User: The target is a Nudix hydrolase domain-containing protein: MGYIEDMRNLVGNHPLILIGSHAIILNEKNEILLQLRTDFKRWGIIGGALEYNETLENALNREVYEETGLIIKNPELFRTYSGSDFFQIYPNRDQVHGVLVVYICREFHGELVCDQTESKELRFFPLDELPSNLPPVIEKIITDFQQKQGNA

The starting minibinder is: SKEEFIKDLKEFLEYSKKYGLSQAMIPLPPFPDLSILIEADGEKNTITATLFEGDEEVKVVTVPAENVEEAYERMKKAIEER

Folding the sequences together gives this model.
């Protein structure tokens, strides 16, 4: 079984520190792919936590495929995020302190497949027409990305 | 009961104030269509509570992080009216 399942069997809902690979996926129009999550009912970026024996890039590729059906190529490390602003309590009472490793992904192929059990919708958004009510941490990540591009 | 879940909301809001938080989703099982999302913004020093009925946002309260009691009272009232 997986690392997260093993830990939950051992410690229940106790906070875990989990490391996740997350993707800023951009199409040719420079639009960002977001998912409308079923658990928090908010738009977020694609990604998830490492399991046993995964590199950060293997976890990135697995999570992107699982959540979107896309196969990404040549991800570029953008930034890491951690701290108290990345603590989440899920509907089932699981608690996670996240360490997010965020990649920029501009090359991908495949067709979007939305897994309706985890996401209500996948959609590309223009960066100047992002959904309202983005979680503050998602808004920060996207803003940081836009600022890096503006400084280039 | 409504009262039991409202107490849980107060505890989660106080936890957010004391320990930090990004998001917490609190289901209300006796009312399967109701849930509350708590979101903290550390840069603005605010906490937002959103009451959902299904996927519909029916009440949104944003307060400074030091004033979580106001969010609790407004959410309590909204839940009690359902």
């Amino acid at each position: 079984m997986g690392y997260i399942e093993d830990m939950r069997n051992l410690v229940g809902n106790h906070p875990l520190i989990l490391i996740g690979s997350h993707a800023i996926i951009l199409n040719e129009k420079n639009e960002i792919l977001l998912q409308l999550r079923t658990d928090f009912k908010r738009w977020g970026i694609i990604g998830g936590a490492l399991e046993y024996n995964e590199t950060l890039e293997n976890a990135l590729n697995r999570e992107v495929y699982e959540e979107t059906g896309l196969i990404i190529k040549n991800p570029e490390l953008f930034r890491t995020y951690s701290g108290s602003d990345f603590f989440q309590i899920y509907p089932n009472r699981d608690q996670v302190h996240g360490v997010l490793v965020v990649y920029i992904c501009r090359e991908f192929h495949g067709e979007l497949v939305c897994d309706q059990t985890e996401s209500k919708e996948l959609r590309f958004f223009p960066l100047d027409e992002l959904p309202s009510n983005l979680p503050p941490v998602i808004e920060k990540i996207i803003t940081d990305f836009q600022q890096k591009q503006g400084n280039a | 009961s409504k009262e039991e879940f409202i107490k849980d909301l107060k505890e989660f809001l106080e936890y957010s104030k004391k320990y930090g938080l990004s998001q917490a989703m609190i289901p209300l099982p006796p009312f399967p269509d109701l849930s509350i999302l708590i979101e903290a913004d550390g840069e603005k020093n605010t906490i937002t509570a959103t009451l959902f009925e299904g996927d519909e946002e029916v009440k949104v309260v944003t307060v400074p992080a030091e004033n979580v009691e106001e969010a609790y009272e407004r959410m309590k009232k909204a839940i009690e009216e359902r």

Every structure and binding outcome discussed here is computed rather than measured.

Does I36→V, in the binder's second strand, leave binding unchanged?

Expert: I36 has no steady contact with the target, yet predicted binding goes down. Valine makes no steady contact either, so the interface doesn't explain the loss. The starting sequence remains the working design.

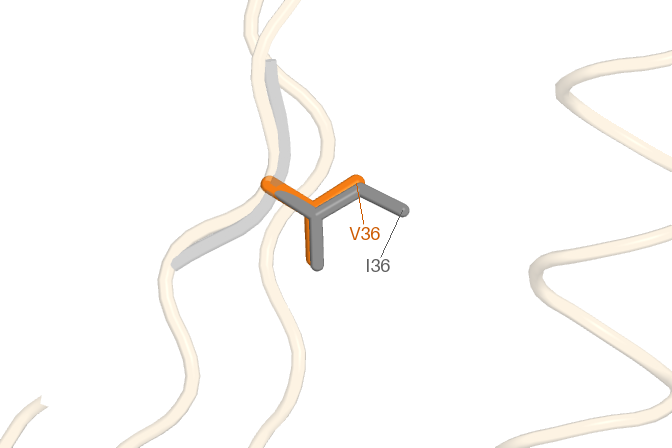
I36→V, with the old side chain gray and the new one orange; target residues, blue in close-ups, are too distant to appear here. Only one of the repeated predictions is pictured each time, with dashes for its possible hydrogen bonds; the description keeps to bonds found in a majority of the models.

User: Would ordering T50→Q give me a better binder than I have now?

Expert: T50, in the third strand, hydrogen-bonds to the target's R42. The mutant is predicted to be far worse and cannot be placed reliably on the target. Glutamine may be too long to preserve that bond, and T50 stays.

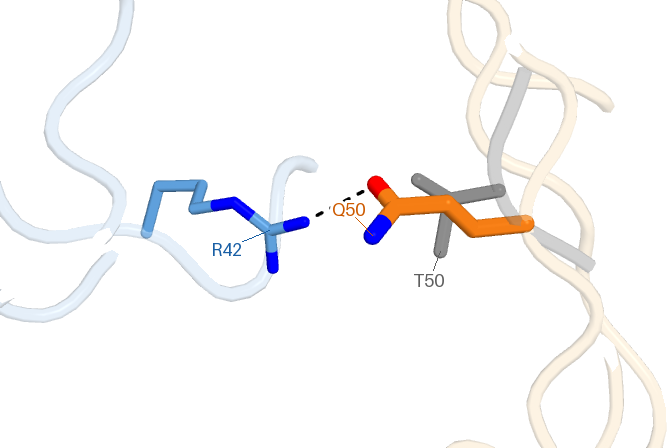
T50→Q beside target R42.

User: Is the mutant with Q23→K and T50→S worth pursuing for binding?

Expert: Q23, in the first strand, rests against target F40 and P135, hydrogen-bonds to Q88, and pairs its backbone with those of F87 and I89. T50 bonds to target R42. The mutant is predicted to bind far worse, with no dependable placement. Either change could be responsible, and neither is kept.

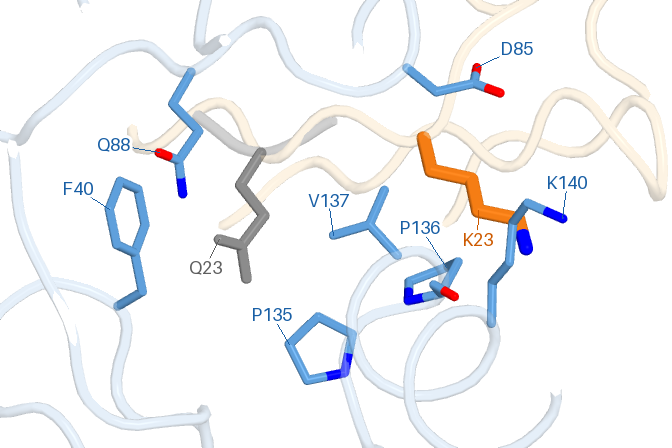
Q23→K laid onto the earlier design's pose, near target F40, Q88 and P135.

User: Where does F12→V land relative to the working design?

Expert: F12, in the first helix, leans on target I89. The mutant lands above the working design in predicted binding and replaces it. Valine only grazes I89, so added contact doesn't explain the gain; perhaps a smaller side chain lets the helix settle more comfortably.

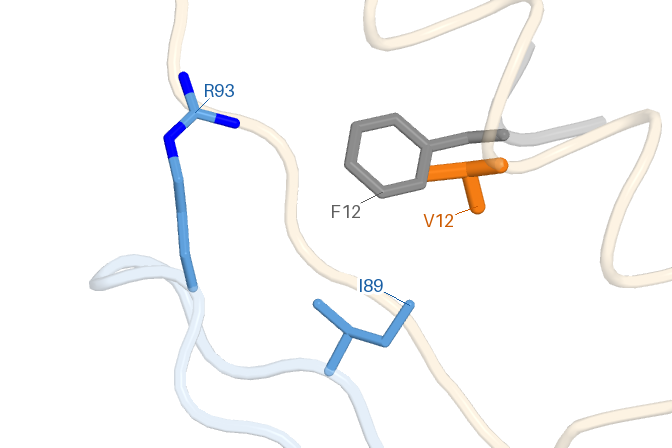
F12→V with target I89 and R93.

User: Is it true that F52→W would leave binding unaffected?

Expert: F52, in the third strand, lies against target K41. Binding is expected to drop, so F52 stays. Tryptophan still meets K41, and binder Y19 gains a backbone hydrogen bond to target S84, but binder E57 loses its hydrogen bond to target N133. The larger ring may shift how the binder sits.

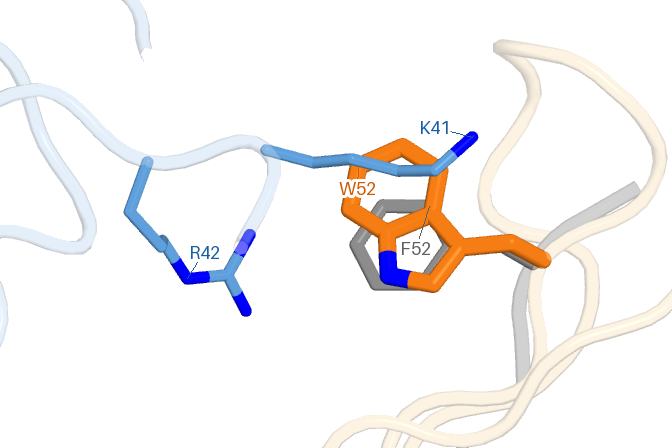
F52→W with target K41 and R42.

User: Do A24→G and A40→L together leave binding unchanged?

Expert: A24, in the first strand, sits against target I89, while A40, in the second, just brushes target P136. Predicted binding goes down, and both changes are dropped. Glycine only skims F40 and I89, and leucine gains no real hold on P136, although binder S22 picks up a hydrogen bond to the backbone of target D85. Glycine may loosen the strand, but its effect can't be separated from leucine's.

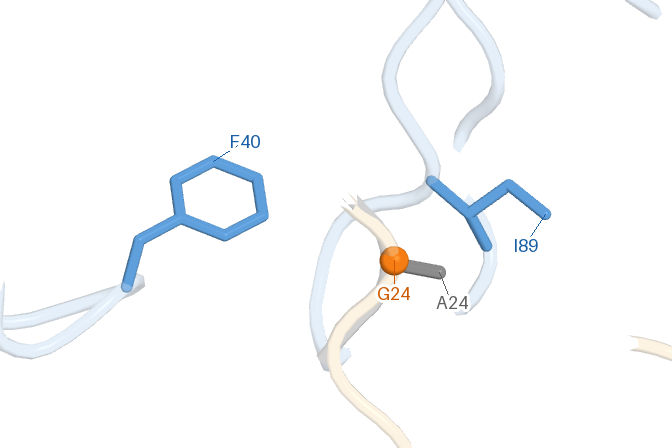
A24→G with target F40 and I89.

User: Would ordering A24→L with E57→Q give me a better binder?

Expert: A24 contacts target I89, and E57, in the fourth strand, forms a salt bridge with target R42 and a hydrogen bond with N133. The prediction is a far worse binder with no trustworthy pose, so neither change is kept. Leucine might crowd the paired strands, and glutamine removes a charge that complements R42. Either could matter.

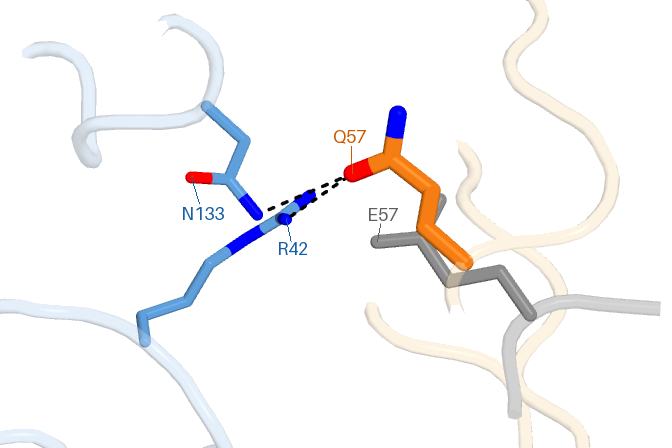
E57→Q with target R42 and N133.

User: Is Y15→Q worth pursuing for binding?

Expert: Y15, in the first helix, rests on target F87. Predicted binding is about the same, so the working design keeps tyrosine. Glutamine makes only glancing contact with target I89 and Q95, which suggests that the aromatic contact is dispensable.

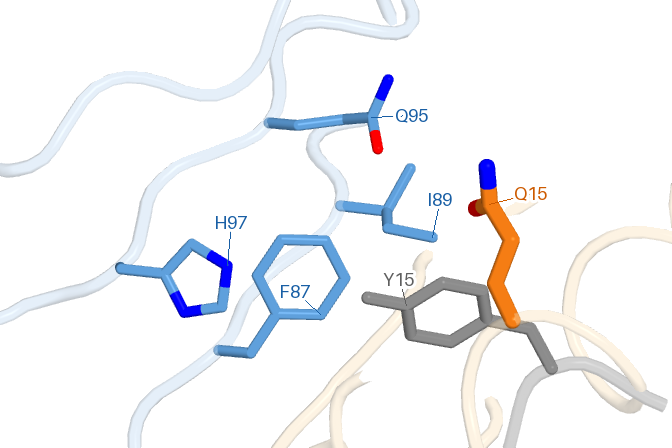
Y15→Q with target F87, I89, Q95 and H97.

User: Where does the mutant with L37→S and E43→D land?

Expert: L37, in the second strand, presses against target R42, and E43, in a loop, forms a salt bridge with target K140. Predicted binding lands far below the working design, which stands. Both shorter side chains scarcely reach their partners, and contacts gained between binder L21 and target Q88, and between binder S22 and target D85, don't compensate. Lost reach is a likely cause, though each change's share is unknown.

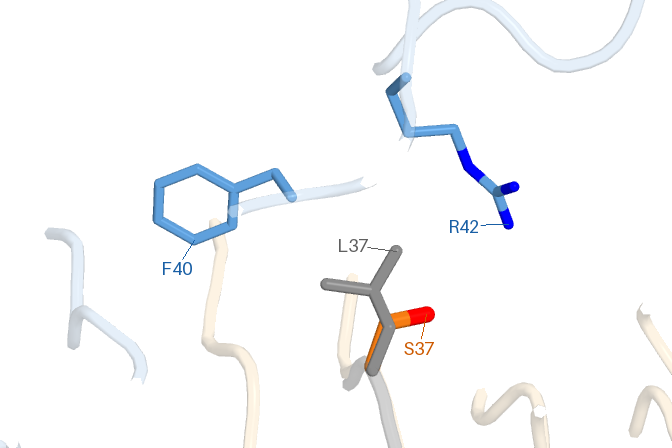
L37→S with target F40 and R42.

User: Is it true that Q23→H would leave binding unaffected?

Expert: Q23 touches target F40 and P135, bonds to Q88, and pairs backbones with F87 and I89. Predicted binding drops sharply, so Q23 stays. Histidine retains the F40, Q88 and I89 contacts, and binder Y19 gains a backbone bond to target S84, but the P135 contact and the backbone bond to F87 disappear. The rigid ring probably fits less well than flexible glutamine, disturbing the strand pairing.

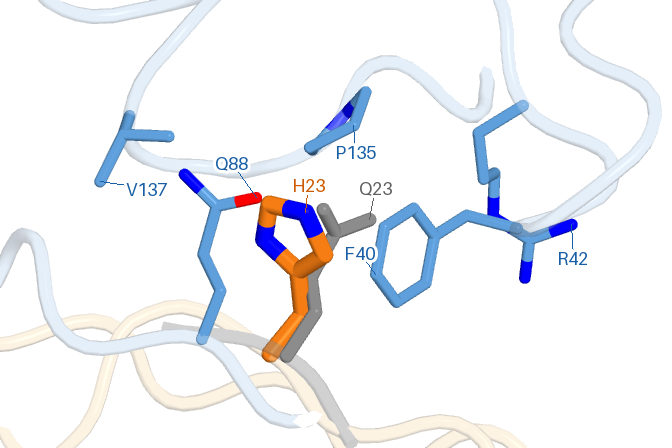
Q23→H with target F40, Q88 and P135.

User: Do T50→Y and F52→D together leave binding unchanged?

Expert: T50 bonds to target R42, and F52 lies along target K41. Computed binding falls steeply, no convincing pose emerges, and both changes are discarded. Tyrosine may be too bulky beside R42, while aspartate, despite its complementary charge, cannot cover the hydrocarbon stem of K41 as a ring can.

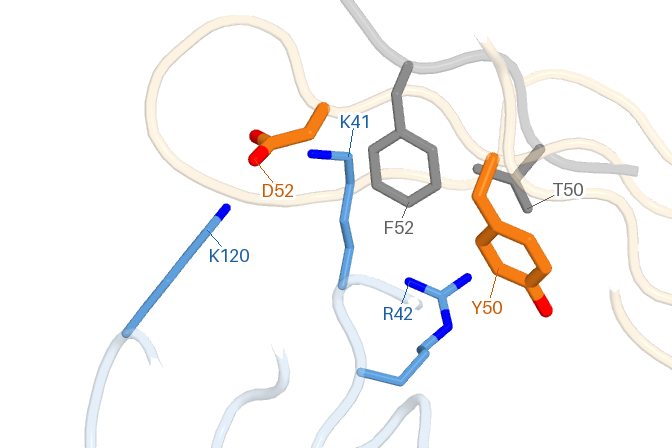
T50→Y and F52→D laid onto the earlier design's pose, with target K41, R42 and K120.

User: Would ordering G42→K with E53→D give me a better binder?

Expert: G42, in a loop, hardly reaches target D85, and E53, in the third strand, has no steady target contact. The mutant is predicted to be a better binder, and both changes join V12 in the working design. The new lysine lies against D85, forms a salt bridge with it and hydrogen-bonds to target S84, while binder D53 makes no steady contact. The charge pairing is a plausible reason, but neither change is tested alone.

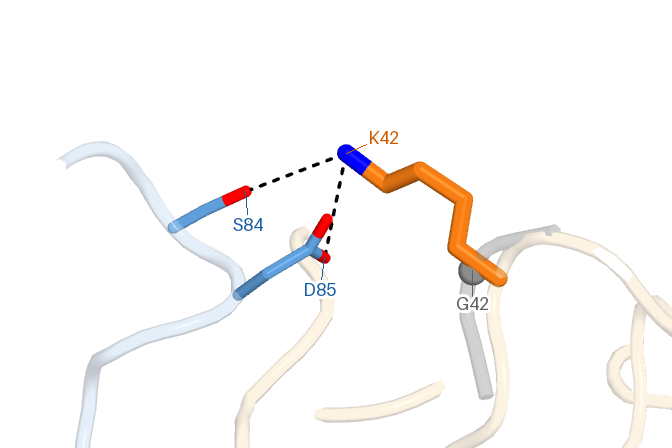
G42→K with target S84 and D85.

User: Is P32→G worth pursuing for binding?

Expert: P32 sits in a loop without any lasting target contact. The mutant is predicted to bind better and becomes the working design. Glycine makes no lasting contact either, and binder G54 loses a backbone hydrogen bond to target K41, so the contacts don't explain the gain.

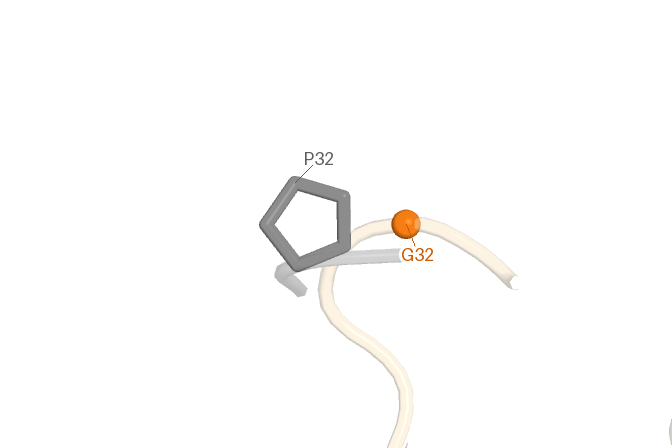
P32→G, with the old binder laid onto the new pose and no target residue close enough to draw.

User: Where does D8→E land relative to the working design?

Expert: D8, in the first helix, forms a salt bridge with target R93. The mutant is on par in predicted binding, so D8 stays. Glutamate keeps the bridge and also lies against R93, suggesting that either length of acidic side chain serves.

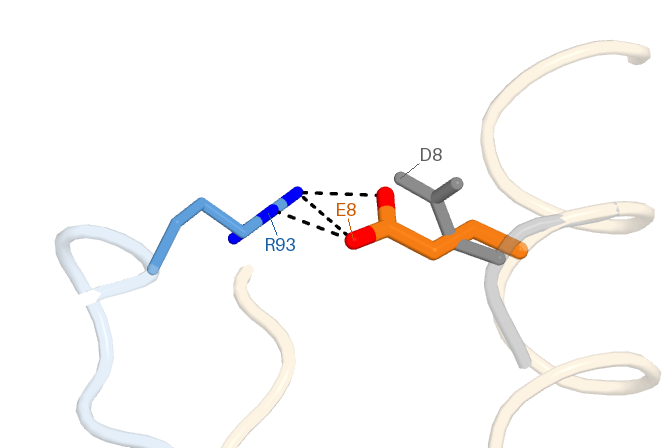
D8→E beside target R93.

User: Is it true that Q23→H with P27→W would leave binding unaffected?

Expert: Q23 engages target F40, P135 and F87 through I89, while P27, further along the first strand, rests on target P91. Binding is expected to drop a long way, with no reliable pose, and neither change is kept. Q23→H is already very costly alone in the predictions, so it may suffice as the cause; tryptophan's own effect is unknown.

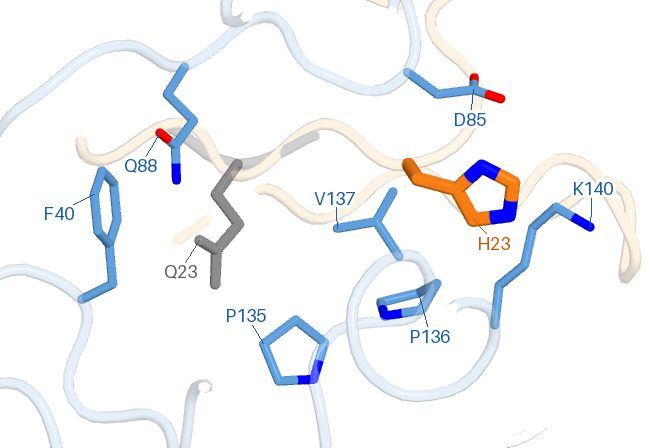
Q23→H laid onto the earlier design's pose, near target F40, Q88 and P135.

User: Do V12→M and A24→G together leave binding unchanged?

Expert: In the working design, V12 and A24 both nestle against target I89. Predicted binding goes far down, so both stay. Methionine still contacts I89, but glycine only skims it and F40. Binder L21 gains contacts with target Q88 and I89, and binder S22 bonds to the backbone of target D85, while binder Y19 loses its bond to target S84. Glycine may again loosen the strand, and methionine may restore unwanted bulk, but neither is isolated.

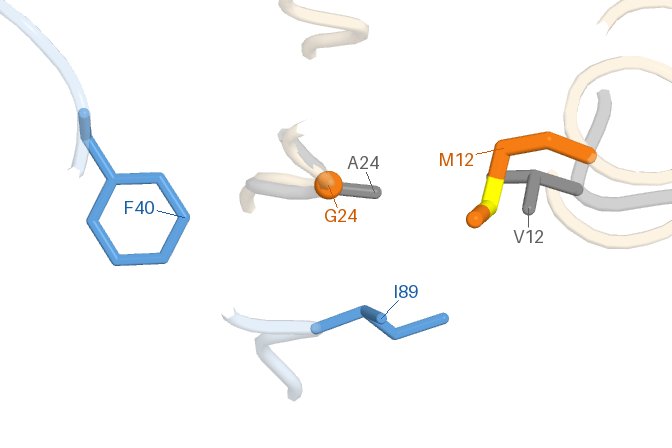
V12→M and A24→G with target F40 and I89.

User: Which design is best overall?

Expert: The working design carrying F12→V, P32→G, G42→K and E53→D, which is predicted to bind far better than the start and has a confidently modelled interface.

Its sequence is: SKEEFIKDLKEVLEYSKKYGLSQAMIPLPPFGDLSILIEADKEKNTITATLFDGDEEVKVVTVPAENVEEAYERMKKAIEER

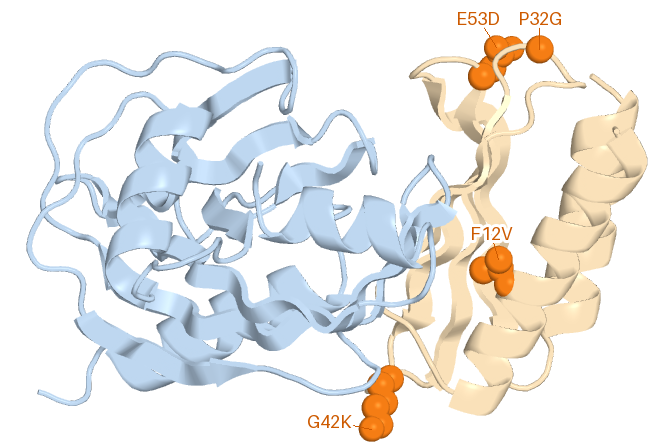
The final complex, with the target pale blue, the binder pale orange and the side chains that differ from the start as orange spheres.

User: What does this target want from a binder?

Expert: The predictions favor a binder segment, S22 through M25, that pairs its backbone with target F87 and I89. They favor glutamine at 23, reaching target F40, Q88 and P135. Alanine is the safest choice at 24, although its replacements appear only alongside other changes, and valine suits position 12 better than phenylalanine beside target I89.

Around target K41 and R42, the favored design supplies nonpolar contact from L37 and F52, a compact hydrogen-bonding T50, and acidic E39, D55 and E57. Charges also match elsewhere: either acid at binder position 8 faces target R93, binder E43 faces target K140, and binder K42 lies against target D85, though that last salt bridge is absent from the final model. Glycine is favored at binder position 32 for reasons the contacts don't reveal.

The predictions argue against histidine at 23, valine at 36 and larger side chains at 50 or 52, and against shortening L37 and E43 together.